Engineer: A glutamate, flanked by leucine and isoleucine, stands out on one strand of our target, a BFN domain-containing protein from Verrucomicrobiota.

The target sequence is: MKKSDLILASVKGVVPSPNGMIVFLWTDEKAFVIYVDLSIGSAISLHLNNAEKERPLTHDLINHILTGFNISVEKVIINDVSNNIFFASLILKMSNELGVKLLEIDCRPSDAILIALQSNRPIFVHRKVLDAVEDMTEIIEHLLKG

The starting minibinder, 87 residues long, is: MKVIFEVEPDENGNPKAIENLYITDENGEPERLVMRITYPYKLKDPDKFKEAVKEELRKVEDYYKNLGLKLEDVEKALEDAVEKYKQ

Co-folded model of the target and the binder:
């Protein structure tokens, strides 16, 4: 996947919806939304609000495991959309004296997004996904001002 | 599930293995990539390289078993890719 095909995105917020939550993603070209289930949307919301948690959630556990084995999150890529289902890749790296081991793992965009946020690593959107989604920029700007 | 290995030379002429794990369709053909692993060994001898990667695969036999894959089939995929590389 060529670097010029990847557009940097940021998470601008997450709000409730009737059957889950809506994650707002912003890029230089347009903003769009991803619908996620309530559990992961709530976890994203907790992270964005710096909320304290009594117990580690699943993604906290994942990050503890990665840290314990010296595995770094490099980036996540929202890389495909088909029939309103979004796909993402999680890119992991482990370096040792033998070289660099790279993992590219298919996962739900909601999981990838939260892992990237918790690791403070970039979220990218592939050009083909950005071209396929509805431009929600004006709607999202109105909501954020409102 | 299906594992496909590719082995190609790196910039220095050493073999580099890439393991691709796919979900398959009803005909057994790759449909969607689940995981790709690039192995980090810098061993010029393809036979020594192969054995190093096989040692890693053996450490995670239960992972493949839980996916419905036999370790020997995964090892065969690697062996075939290394033999193709040597030719």
């Amino acid at each position: 996947m060529k670097k010029s095909d990847l557009i940097l995105a940021s998470v601008k917020g997450v709000v409730p919806s009737p059957n889950g939550m809506i994650v707002f993603l912003w890029t230089d070209e347009k903003a769009f939304v991803i619908y996620v289930d309530l559990s992961i949307g709530s976890a994203i919301s907790l992270h964005l609000n710096n909320a304290e948690k009594e117990r580690p959630l699943t993604h906290d556990l994942i990050n503890h495991i990665l840290t314990g084995f010296n595995i770094s999150v490099e980036k996540v890529i929202i890389n495909d959309v088909s029939n309103n289902i979004f796909f993402a890749s999680l890119i992991l790296k482990m370096s040792n004296e033998l070289g660099v081991k790279l993992l590219e793992i298919d996962c739900r965009p909601s999981d990838a997004i939260l892992i990237a946020l918790q690791s403070n690593r970039p979220i990218f959107v592939h050009r083909k996904v950005l071209d396929a989604v509805e431009d929600m920029t004006e709607i999202i700007e109105h909501l954020l001002k409102g | 599930m299906k594992v496909i290995f590719e082995v190609e030379p790196d910039e220095n002429g050493n073999p580099k293995a890439i393991e691709n794990l796919y979900i398959t369709d009803e005909n057994g053909e790759p449909e969607r990539l689940v995981m790709r692993i690039t192995y980090p060994y810098k061993l010029k001898d393809p036979d020594k390289f192969k054995e190093a990667v096989k040692e890693e695969l053996r450490k995670v036999e239960d992972y493949y078993k839980n996916l419905g894959l036999k370790l020997e089939d995964v090892e065969k995929a690697l062996e075939d890719a290394v033999e193709k590389y040597k030719q």

How do they meet?

Analyst: The binder's third strand pairs with the target strand carrying that glutamate, E104. All structures here are models, so every effect on binding is a prediction, not a measurement.

Engineer: What does the binder mutant L33M/M35E/E56I do?

Analyst: It is predicted to bind far more weakly, with no reliable placement. M35 lies against the target's I105, while L33 and helix residue E56 only graze the target. A charge beside isoleucine may be costly, but the edits can't be separated.

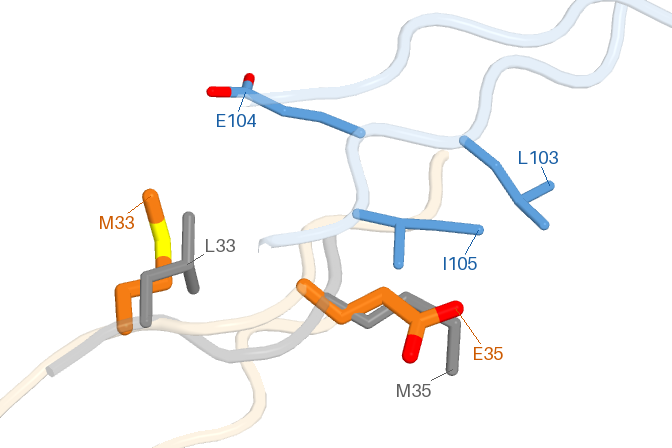
M35E and L33M overlaid on the earlier pose near target L103, E104 and I105, with old side chains gray, new ones orange and target residues blue. Here and below, any dashes link polar atoms that lie close in one sampled model; the discussion ignores those that don't recur across predictions.

Engineer: And R32E/M35V/R36L?

Analyst: This is expected to be a much weaker binder, and its pose is uncertain. The binder's R32 and R36 form salt bridges with the target's D80 and E104, which neither glutamate nor leucine can supply.

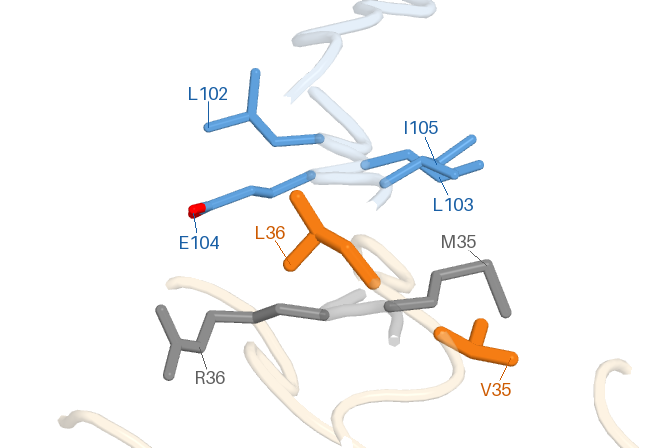
R36L and M35V overlaid on the earlier pose near target L102 through I105.

Engineer: What about V34H/R36T/T38M?

Analyst: It is predicted to be very harmful, leaving no trustworthy complex. These binder positions make backbone hydrogen bonds to the target's D106, E104 and L102, respectively. The new residues could in principle keep those, so side chains may matter too.

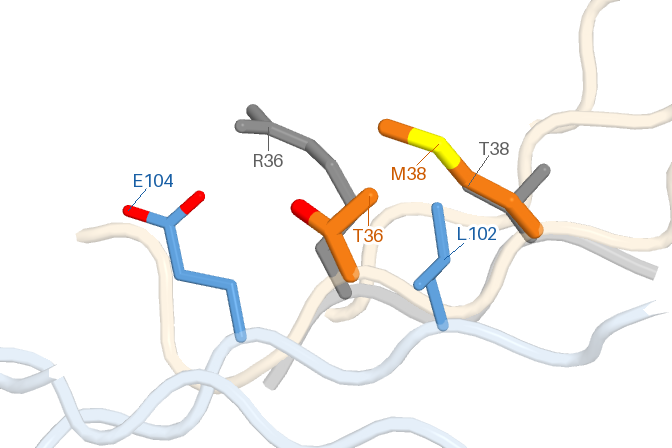
T38M and R36T with target L102 and E104.

Engineer: R36Y alone?

Analyst: The mutant is predicted to bind far more weakly and has no dependable pose. Tyrosine lacks the charge that pairs with the target's E104, a plausible cause, though arginine's shape may also count.

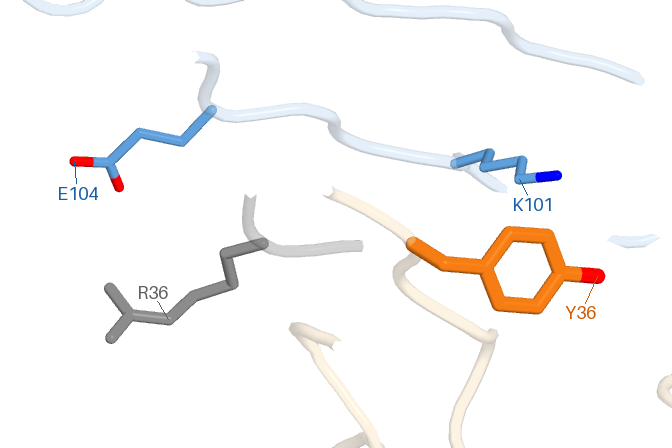
R36Y overlaid on the earlier pose near target K101 and E104.

Engineer: How does V34I/Y39Q/K42Y fare?

Analyst: It is expected to be a far weaker binder, with its placement unresolved. The edits alter the strand opposite the target's D106, remove a ring resting against its K101, and change a loop residue near its L98. Any could contribute.

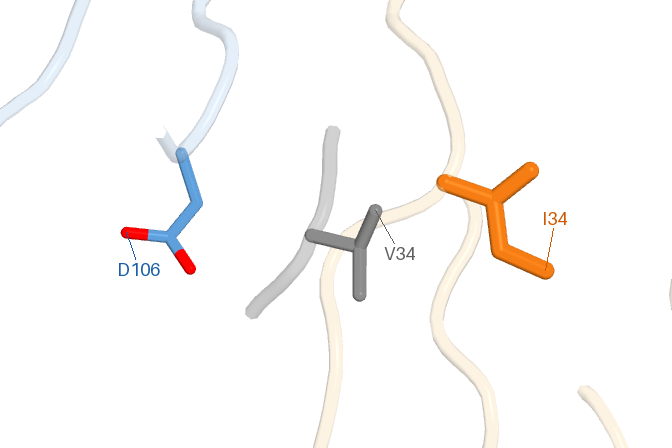
V34I overlaid on the earlier pose near target D106.

Engineer: And T38Y?

Analyst: That is predicted to be harmful, and the pose becomes doubtful. T38 bonds to the target's L102 through its backbone, which tyrosine shares, so the contacts don't explain the loss.

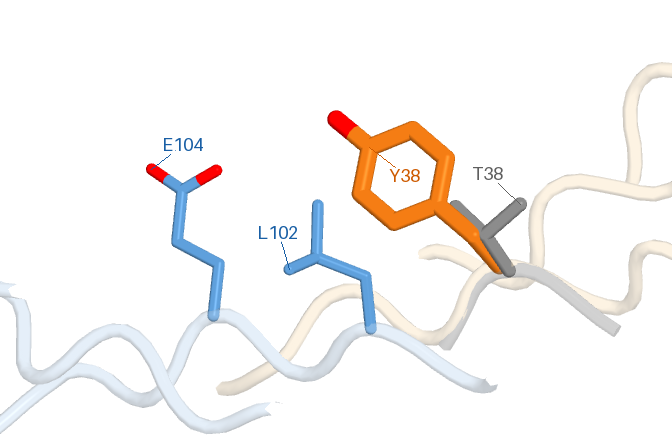
T38Y with target L102 and E104.

Engineer: What happens with P40L?

Analyst: It is predicted to bind far more tightly and becomes the parent sequence. Proline sits against the target's G99, V100 and K101 but has no backbone NH to donate. Leucine hydrogen-bonds to the V100 backbone and nestles against V100 and L102, probably extending the strand pairing while burying nonpolar surface. The binder's Y41 also reaches the target's G99, and its E56 gains a salt bridge to K101.

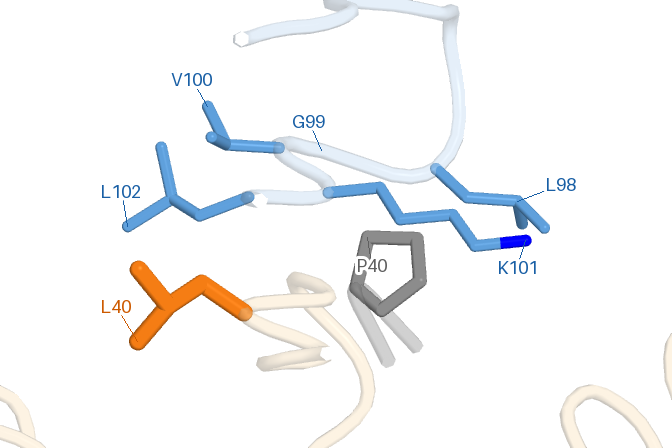
P40L with target L98 through L102.

Engineer: Then M35G/I37E/Y41F?

Analyst: This is predicted to be very harmful, with no credible pose. Glycine removes the side chain against the target's I105, glutamate replaces a hydrophobic contact with its K101 and L103, and the ring by its L98 loses a hydroxyl. Lost nonpolar contact is a likely cause.

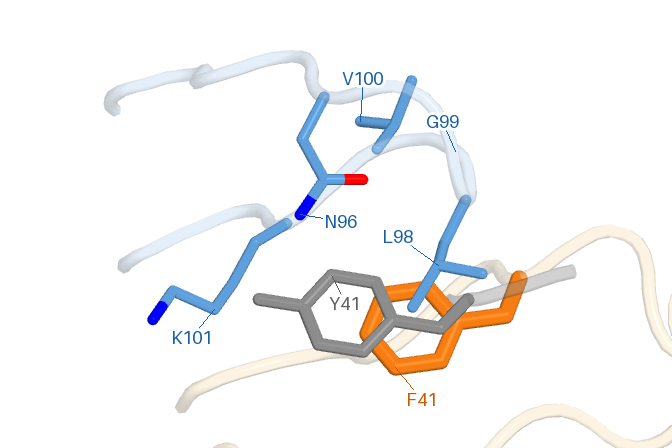
Y41F with target N96 and L98 through K101.

Engineer: What of I4L/E8Y/K59G?

Analyst: It is expected to be a stronger binder, and all three edits enter the parent sequence. These positions, in the binder's first strand and first helix, make no lasting target contact before or after, so the interface doesn't explain the gain.

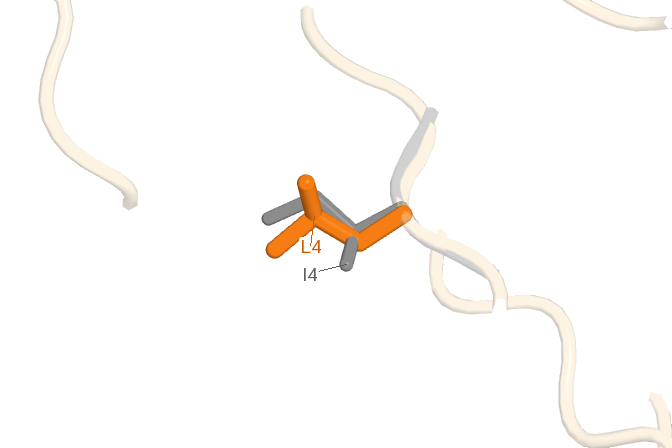
I4L, with no target residue close enough to draw.

Engineer: And M35H/R36K/Y41L?

Analyst: The mutant is predicted to bind much more weakly. H35 only brushes the target's I105, and L41 only skims the loop that tyrosine covers. K36 keeps the backbone bond to the target's E104 but, despite its charge, loses the salt bridge. The binder's L40 also slips off L102.

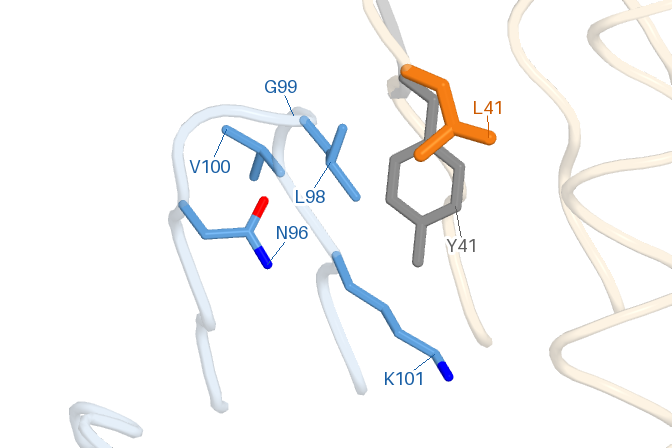
Y41L with target N96 and L98 through K101.

Engineer: How about T38R?

Analyst: It is predicted to be harmless, with no clear gain, so threonine stays. Both residues bond to the backbone of the target's L102 and lie against it. Length alone therefore seems not to be tyrosine's problem here; its rigid ring might be.

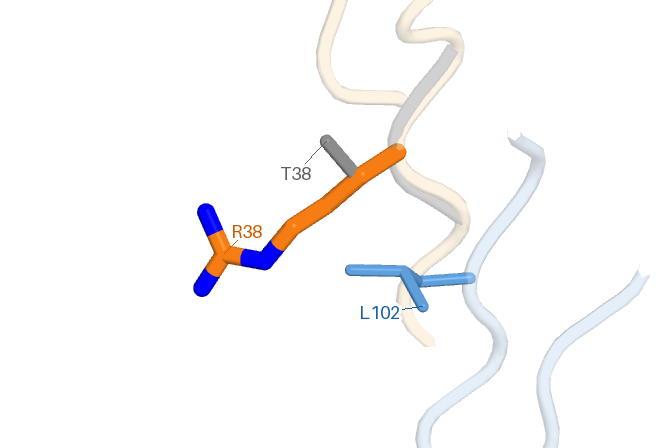
T38R with target L102.

Engineer: What does L33A/F49L/D62S do?

Analyst: It is predicted to bind more tightly and becomes the parent sequence. Position 33 gives up a glancing contact with the target's E104 and stays near D106, while helix positions 49 and 62 have no steady target contact. The binder's T38 even loses its packing against L102, so the contacts leave this gain unexplained.

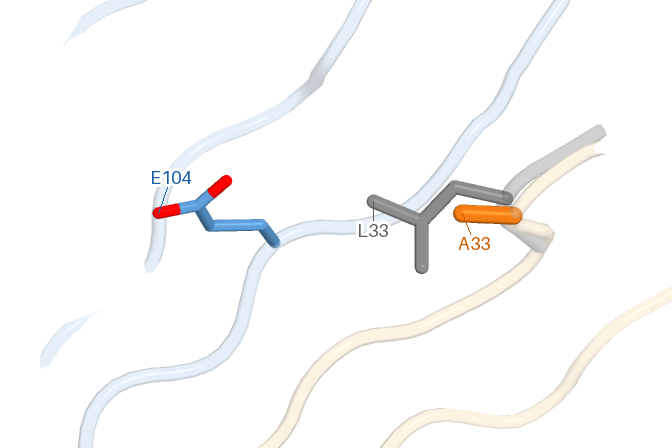
L33A with target E104.

Engineer: And R36K/Y39I/K42Y?

Analyst: This is expected to be a weaker binder. K36 holds the target's E104 as arginine now does, by backbone bond and packing, and I39 still meets K101. But Y42 trades lysine's backbone bond with the target's L98 for contact with G99. The binder's I37 loses K101, and its L40 stops packing against V100 and L102, suggesting a looser fit.

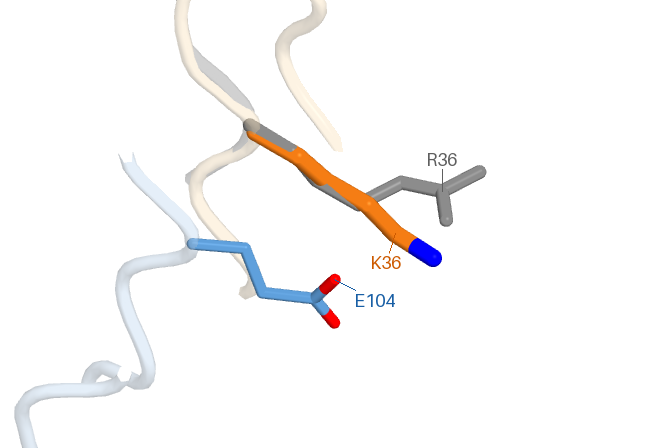
R36K with target E104.

Engineer: What about R36D/I37L/Y39R?

Analyst: It is predicted to be very harmful, and no pose is convincing. Aspartate would face the target's E104 and arginine its K101, so repulsion between like charges is plausible. Leucine also reshapes the contact with the target's L103.

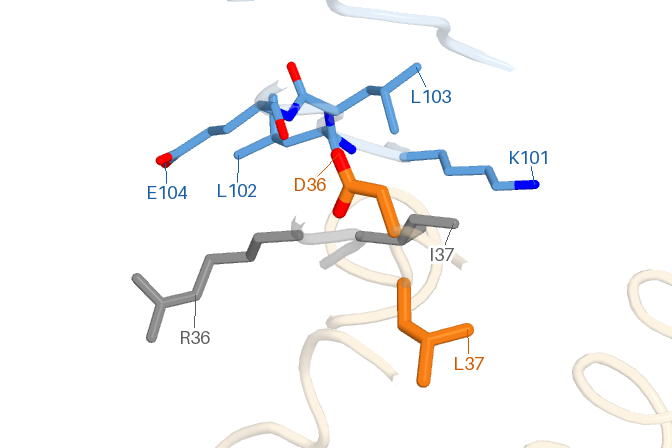
R36D and I37L overlaid on the earlier pose near target K101 through E104.

Engineer: How does L4E/A33L/L40H come out?

Analyst: It is predicted to bind far more weakly. H40 keeps its hold on the target's V100 but loses L102, perhaps because a polar ring suits that surface poorly. L33 again grazes the target's E104, while R36 stops packing against it. E4, away from the interface, could disturb the binder's fold.

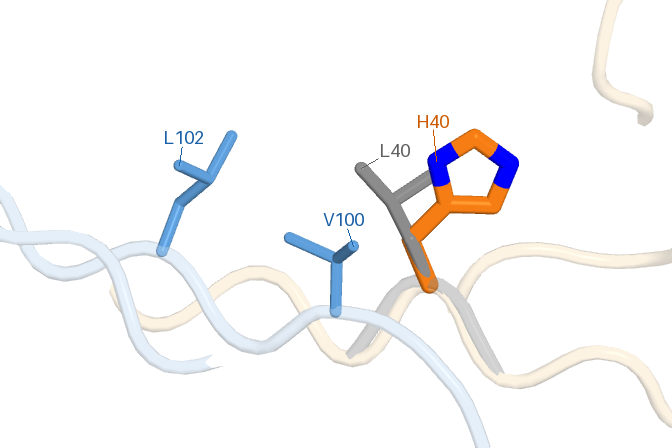
L40H with target V100 and L102.

Engineer: And R36I/Y41F/K42N?

Analyst: The mutant is expected to be a much weaker binder. I36 keeps its contacts with the target's E104, but F41 shifts from G99 and V100 toward K101 while retaining L98. N42 loses the backbone bond to L98, and the binder's I37 parts from K101. A poorer grip on the loop may contribute.

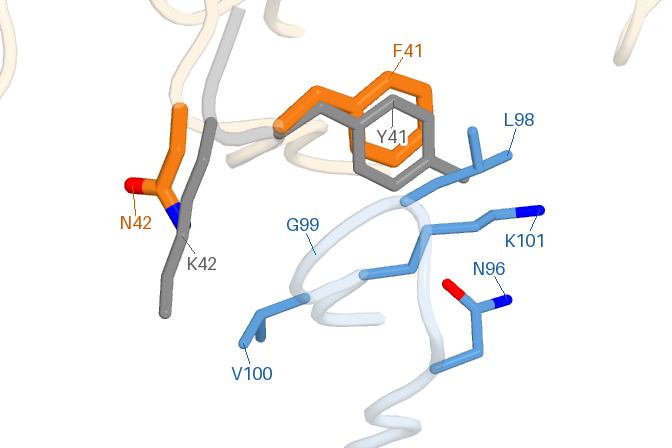
Y41F and K42N with target N96 and L98 through K101.

Engineer: What happens with R36H/I37Q/Y41M?

Analyst: It is predicted to bind far more weakly. H36 and Q37 keep their target partners, though glutamine puts a polar group beside L103. M41 merely brushes the target's L98, the binder's K42 loses its bond there, and its L40 leaves L102. Methionine may not replace a broad ring.

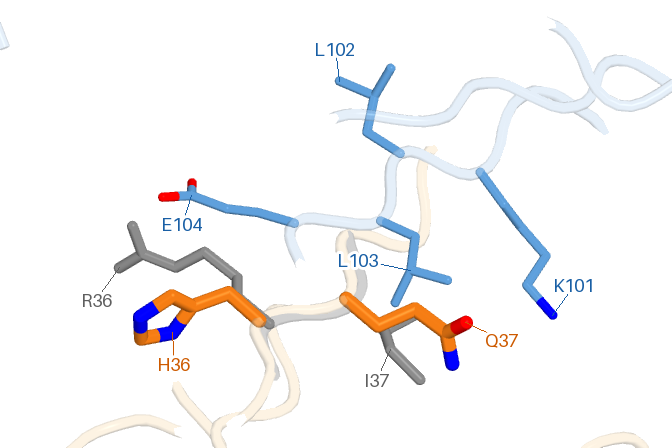
R36H and I37Q with target K101 through E104.

Engineer: And R32I/A33M/M35L?

Analyst: That is predicted to be very harmful, without a reliable pose. In the parent sequence, R32 forms a salt bridge with the target's D106 and M35 rests against its L103. Losing the charge may matter, as may extra bulk at 33 or branching at 35.

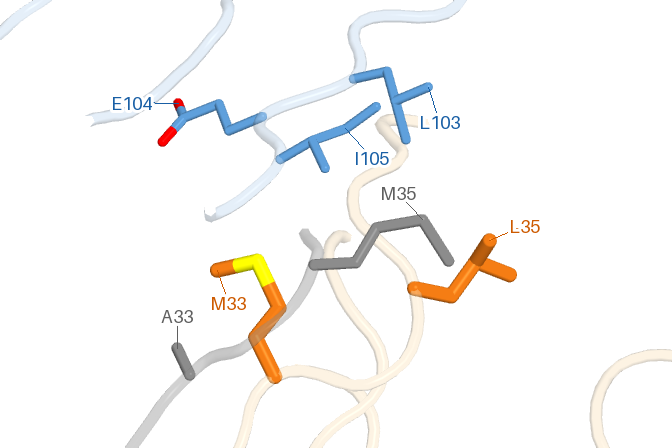
M35L and A33M overlaid on the earlier pose near target L103, E104 and I105.

Engineer: Which design is best overall?

Analyst: The one carrying I4L/E8Y/L33A/P40L/F49L/K59G/D62S, predicted to bind far more tightly than the start, with a confidently modeled interface.

Its sequence is: MKVLFEVYPDENGNPKAIENLYITDENGEPERAVMRITYLYKLKDPDKLKEAVKEELRGVESYYKNLGLKLEDVEKALEDAVEKYKQ

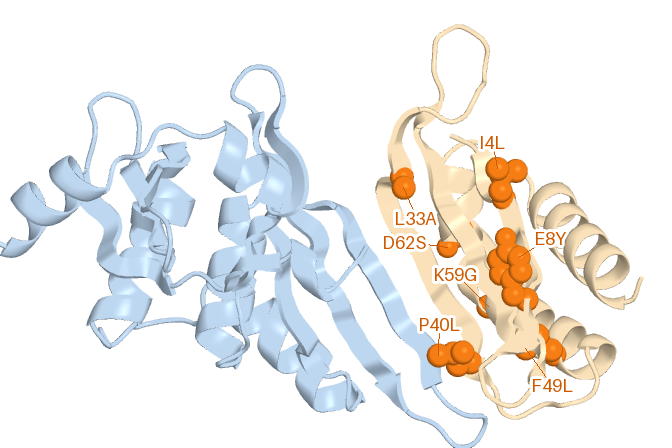
The final complex, with the target pale blue, the binder pale orange and side chains that differ from the start as orange spheres.

Engineer: What does this target want from a binder?

Analyst: The predictions favor a partner strand, with backbone bonds from binder positions 34, 36, 38, 40 and 42 to the target's D106, E104, L102, V100 and L98. The clearest single-edit preferences are leucine over proline at 40 and arginine over tyrosine at 36. Position 38 accepts threonine or arginine, but not tyrosine.

Less certainly, since edits come in groups, they favor nonpolar M35 and I37 against the target's L103, Y39 against its K101, and Y41 with K42 at its loop. Complementary charges come from the binder's R32 near D106 and E56 near K101. The predictions argue against pairing like charges, putting polar groups on the hydrophobic contacts, and placing proline where the strand needs a hydrogen bond.